# A nanobody against 6-phosphogluconolactonase

The nanobody covers a patch of its target where a helix and the loop that follows it lie beside strands and further short loops. The patch mixes hydrophobic side chains with polar ones and exposed backbone. The target is 6-phosphogluconolactonase from unclassified Candidatus Saccharibacteria, possibly a single domain of the protein. Every structure and outcome here is a computer prediction, and none has been measured experimentally.

Target sequence: MNSLQIFENKQDLANEAAKRAVDILQEATLQYGSATWVLAGGTTPELAYKVIATTYLDSLDWSKVMFVMGDERIAPLTSSDNNWHAAEAALLRHIPDATFLRPKSDQSAEVARDDYIMQLESLPKNASGQPRLDLVWLGVGEDGHTLSLFPGHPDFTQTDRLVIAVHNSPKPPSNRISLTLHALMSAEYCDILAAGEGKADALSQALQPDNLLPIAQAARATSASWLIDTAAASRLT

Starting nanobody: QVQLQESGGGLVQAGGSLRLSCAASGNISSGQPMGWYRQAPGKEREFVAAIFRGGTTNYADSVKGRFTISRDNAKNTVYLQMNSLKPEDTAVYYCASISLGYWGQGTQVTVSS

Numbering is sequential along each chain and follows no antibody scheme. At the start, the binder's framework residues Y37, F47 and W103 meet the target helix at M118, E121 and S122, while I98 in CDR3 rests against the same helix. CDR2 stretches from target S34 and M66 across to L123 and P124. Each design is built on the running best and compared with it.

## Design 1

What does L100->V do in the binder's CDR3?

Result: The modelled interaction stays about the same. Leucine only grazes target K104, and the smaller, branched valine does likewise. With so little contact, trimming the hydrophobic side chain probably has little to disturb. The starting design remains the running best.

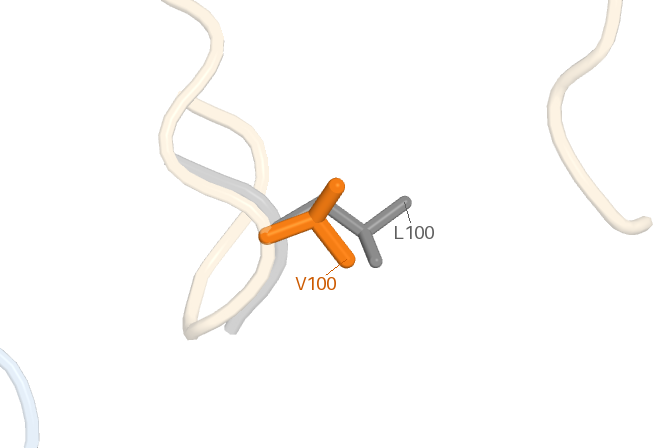
Close-up of L100->V, with the old side chain gray and the new one orange; target residues, blue in these close-ups, are too distant to be drawn here. Here and below, any dashes link polar atoms that lie close in one sampled model; the discussion ignores those that don't recur across predictions.

## Design 2

How does F52->W in CDR2 fare?

Result: The modelled interaction gets much weaker. The binder's phenylalanine sits against target M66, T99 and S122, linking the strands to the helix. Tryptophan is also aromatic, but its double ring may be too large for that space. The mutant cannot be placed reliably on the target, so this explanation is only an inference. F52 stays.

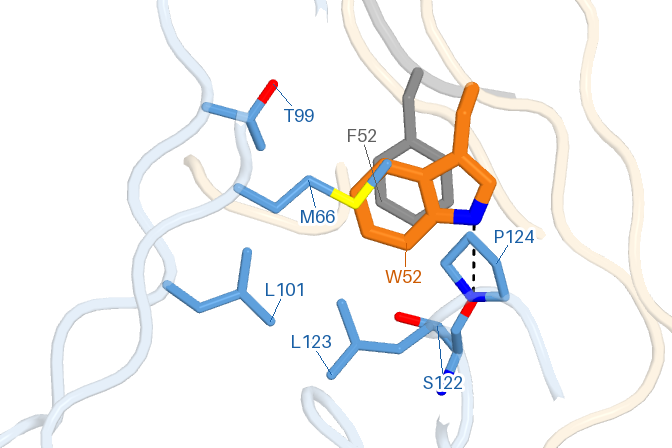
F52->W, shown with target M66, T99, L101, S122, L123 and P124.

## Design 3

What happens with L100->Y in CDR3?

Result: This makes the modelled interaction weaker. Like leucine, tyrosine only brushes target K104, so its large ring finds no new surface to cover. The binder's neighbouring S99 gains a hydrogen bond to the backbone of target F100, but the design loses ground regardless. The contacts do not explain why, and the mutation is dropped.

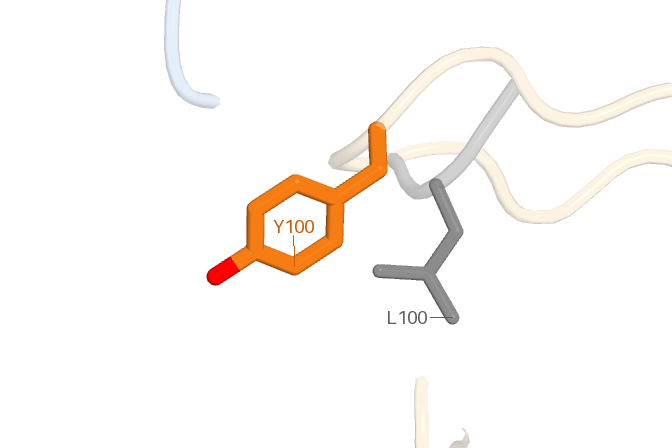
L100->Y, with no target residue near enough to appear.

## Design 4

What is the effect of S99->T in CDR3?

Result: The modelled interaction gets stronger. The binder's serine has only glancing contact with target F100, K104 and Q119. Threonine settles against target L101 and forms a backbone hydrogen bond with target K104. It keeps the hydroxyl and adds a methyl group, which plausibly suits the hydrophobic leucine, and its branching may steady the loop. This design becomes the running best.

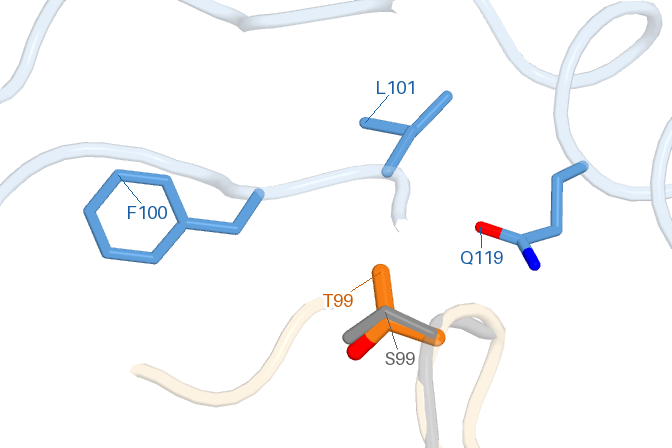
S99->T beside target F100, L101 and Q119.

## Design 5

What follows from A50->N in CDR2?

Result: A much weaker modelled interaction follows. In the running best, the binder's alanine lightly touches target S122. Asparagine is larger and brings a polar amide that needs hydrogen-bond partners, and there may be neither room nor partners so close to the helix. No dependable binding pose emerges to check that idea. A50 is retained.

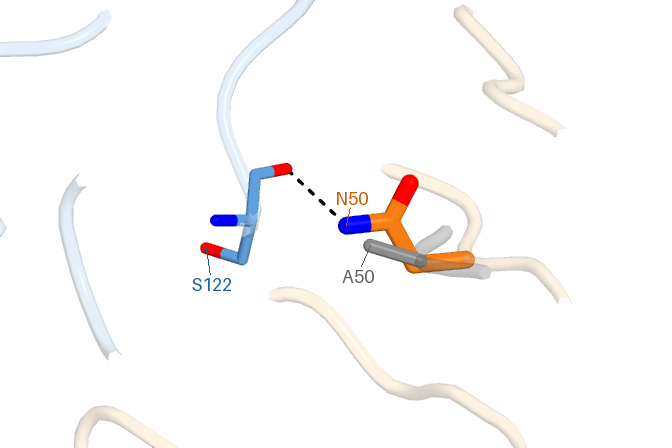
A50->N next to target S122.

## Design 6

How does the interface respond to I98->L in CDR3?

Result: The modelled interaction weakens sharply. Isoleucine lies against target Q119 and S122, whereas leucine keeps only S122. The binder's T99 also picks up contact with target F100 and loses its backbone hydrogen bond to K104. Leucine is the same size as isoleucine but branches farther from the backbone, which suggests that shape matters both for meeting the helix and for positioning the next residue. I98 stays.

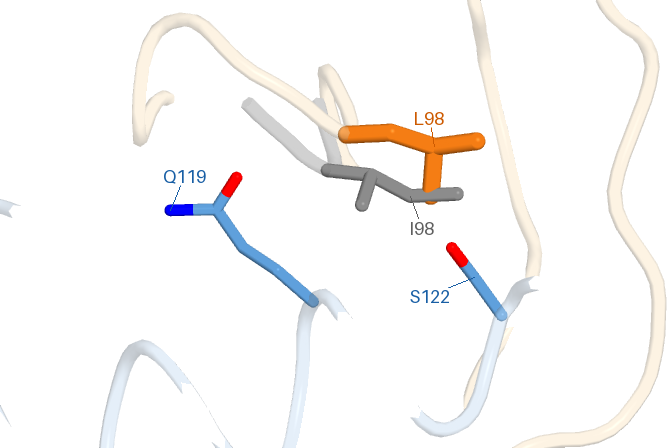
I98->L, drawn with target Q119 and S122.

## Design 7

What does T99->I do in the binder's CDR3?

Result: The modelled interaction gets weaker. Isoleucine preserves threonine's contact with target L101 and its backbone hydrogen bond to K104, so the contacts offer no explanation. The extra bulk or the missing hydroxyl could be responsible. Since serine also does less well than threonine, the site may prefer a side chain that is small, branched and partly polar. The binder keeps T99.

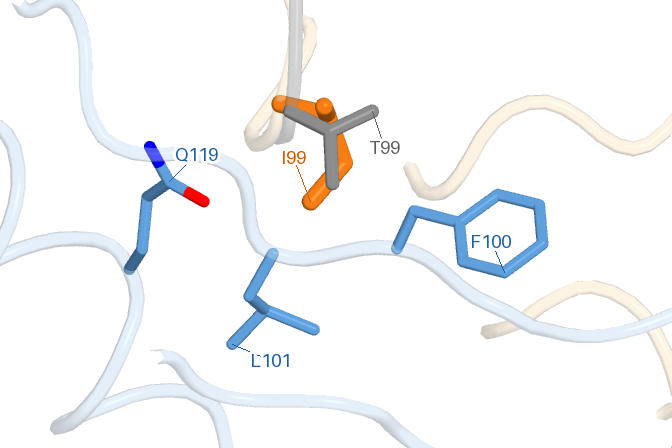
The binder's T99->I mutation among target F100, L101 and Q119.

## Design 8

What comes of L100->D in CDR3?

Result: The modelled interaction strengthens. Aspartate, like leucine before it, only skims target K104, and no salt bridge appears, so the contacts leave the gain unexplained. A negative charge near the lysine could help at a distance, or a largely exposed position may simply suit a charged residue. Either would fit the lack of benefit from valine and tyrosine, although those were tried before S99->T. The running best now carries S99->T + L100->D.

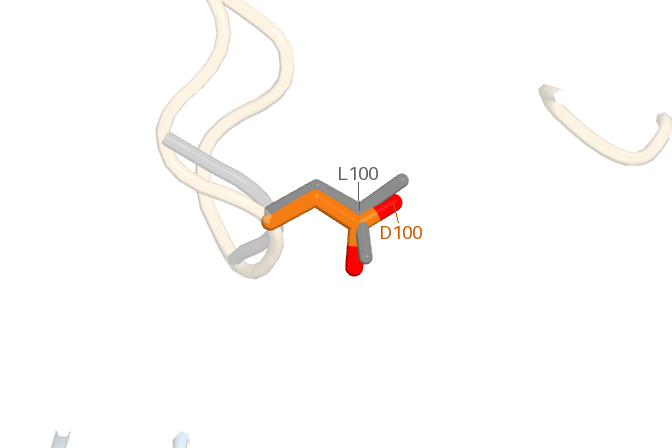
L100->D, with no target residue within drawing range.

## Design 9

How does T56->V in CDR2 turn out?

Result: It gives a stronger modelled interaction. The binder's threonine hydrogen-bonds to the backbone of target G33 and touches S34 and M66. Valine, nearly the same shape with a methyl in place of the hydroxyl, gives up that bond, keeps S34 and M66, and adds target K64. The binder's G54 also gains a backbone hydrogen bond to K64. A compact nonpolar group probably suits the methionine and the hydrocarbon part of the lysine, letting the loop settle there. T56->V joins the running best.

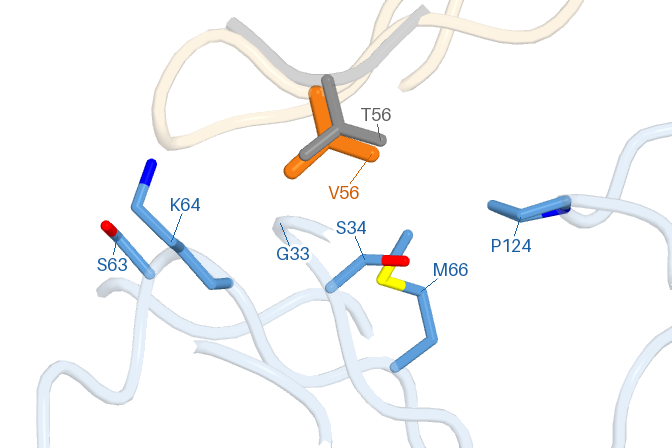
T56->V, surrounded by target G33, S34, S63, K64, M66 and P124.

## Design 10

What happens with G55->D in CDR2?

Result: The modelled interaction is essentially unchanged. Neither glycine nor aspartate makes lasting contact with the target, so the added charge seems to have no partner. The binder's F52 gains contact with target L123, without a clear benefit. The running best keeps G55.

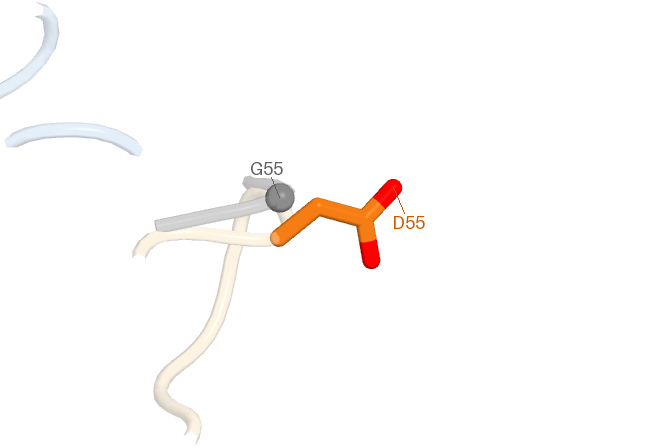
G55->D, with no target residue close enough to show.

## Design 11

What is the effect of N58->I in CDR2?

Result: The modelled interaction becomes far weaker. The binder's asparagine hydrogen-bonds to the backbone of target S122 and L123 while resting against L123 and P124. Isoleucine keeps the nonpolar contacts but cannot form those bonds, probably leaving backbone groups at the end of the helix without a partner. The binder's G54 also loses its bond to target K64, and contact gained between binder F47 and target E121 does not compensate. N58 stays.

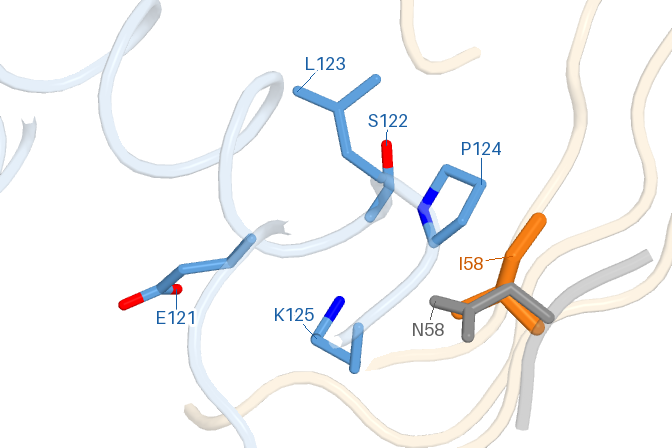
N58->I alongside target E121, S122, L123, P124 and K125.

## Design 12

How does V56->W in CDR2 fare?

Result: The modelled interaction gets weaker. Tryptophan keeps target S34 and M66 and reaches P124, but loses valine's contact with K64, and the binder's G54 loses its bond to that residue too. Binder R53 slips from resting against target A98 and gains a hydrogen bond to the backbone of D97, while binder F47 picks up target E121. The large ring appears to displace the loop from the position that valine allows. V56 is kept.

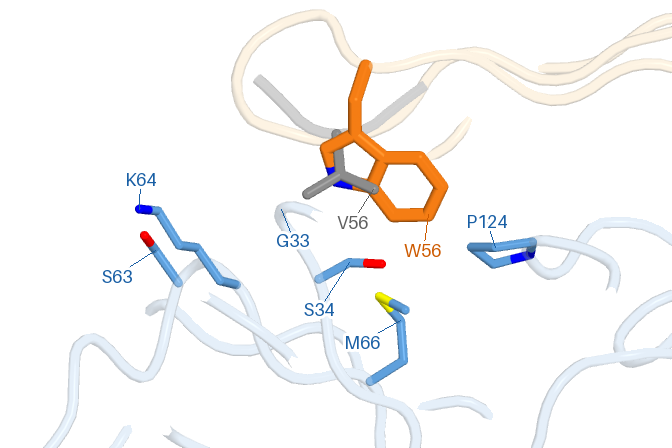
V56->W, shown with target G33, S34, S63, K64, M66 and P124.

## Design 13

What follows from F52->R in CDR2?

Result: The modelled interaction weakens greatly. Arginine still touches target M66 but loses phenylalanine's contacts with target T99 and S122. The binder's R53 leaves target A98, including its backbone hydrogen bond, for S63 and the backbone of D97. Binder G54 loses its bond to K64, while F47 gains E121. A flexible, charged chain is probably a poor substitute for a flat hydrophobic ring. Together with the tryptophan result, this suggests that both size and chemistry matter, and F52 remains.

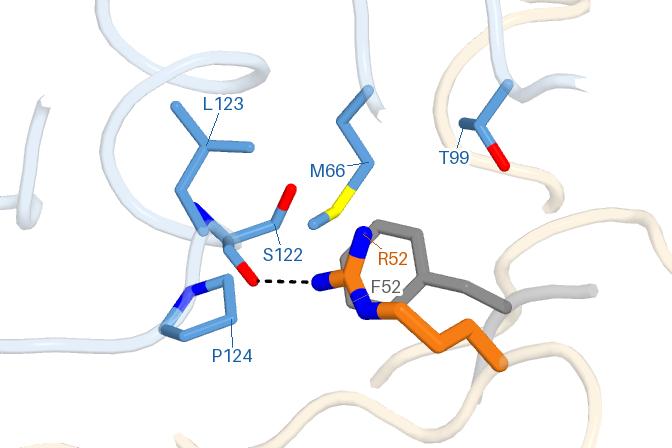
F52->R amid target M66, T99, S122, L123 and P124.

## Design 14

What does I98->N do in CDR3?

Result: The modelled interaction gets much weaker. Asparagine forms a hydrogen bond to target S122 but gives up isoleucine's close fit against Q119 and S122. Added contacts from binder F47 to target E121 and from binder F52 to target L123 do not offset this. As with leucine, the loss of Q119 points to a need for isoleucine's particular shape, even against polar target residues. The mutation is not carried forward.

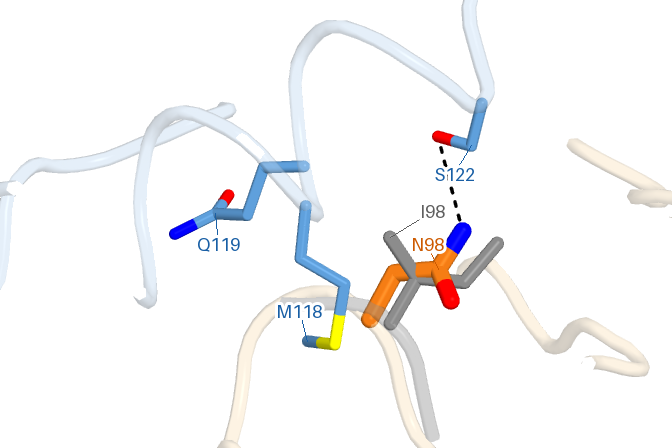
I98->N beside target M118, Q119 and S122.

## The overall best

The best is design 9, carrying T56->V + S99->T + L100->D. Its modelled interaction is much stronger than that of the starting nanobody, and its interface is predicted with confidence.

Final sequence: QVQLQESGGGLVQAGGSLRLSCAASGNISSGQPMGWYRQAPGKEREFVAAIFRGGVTNYADSVKGRFTISRDNAKNTVYLQMNSLKPEDTAVYYCASITDGYWGQGTQVTVSS

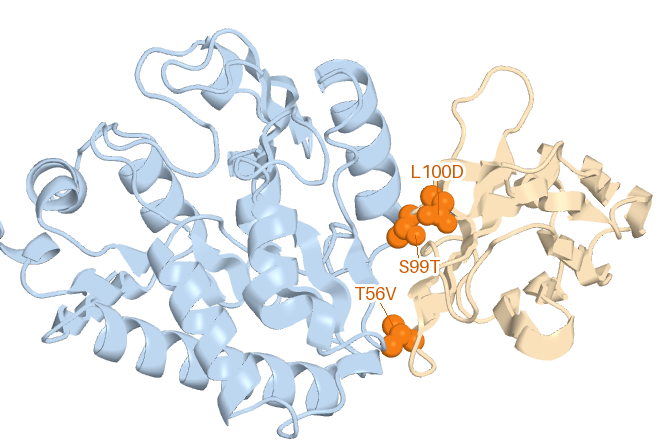
The whole final complex, with the target pale blue, the binder pale orange and the side chains that differ from the start as orange spheres.

## What this target wants from a binder

In CDR2, the predictions favor phenylalanine at binder position 52, spanning target M66, T99 and S122, and asparagine at 58, bonding to the backbone of target S122 and L123. They also favor a small residue at 50 and compact, nonpolar valine at 56, near target K64 and M66.

In CDR3, they favor isoleucine at 98 against target Q119 and S122, threonine at 99 against target L101, and aspartate at the barely engaged position 100. The binder's Y37 and W103 on target M118, F47 on S122, and R53 on D97 and A98 also form part of the interface, but their preferences are untested.

The predictions argue against large aromatics at binder positions 56 and 100, tryptophan or arginine at 52, asparagine at 50, leucine or asparagine at 98, and isoleucine at 58 or 99. This surface appears to reward closely fitting side chains and well-placed backbone hydrogen bonds more than added bulk.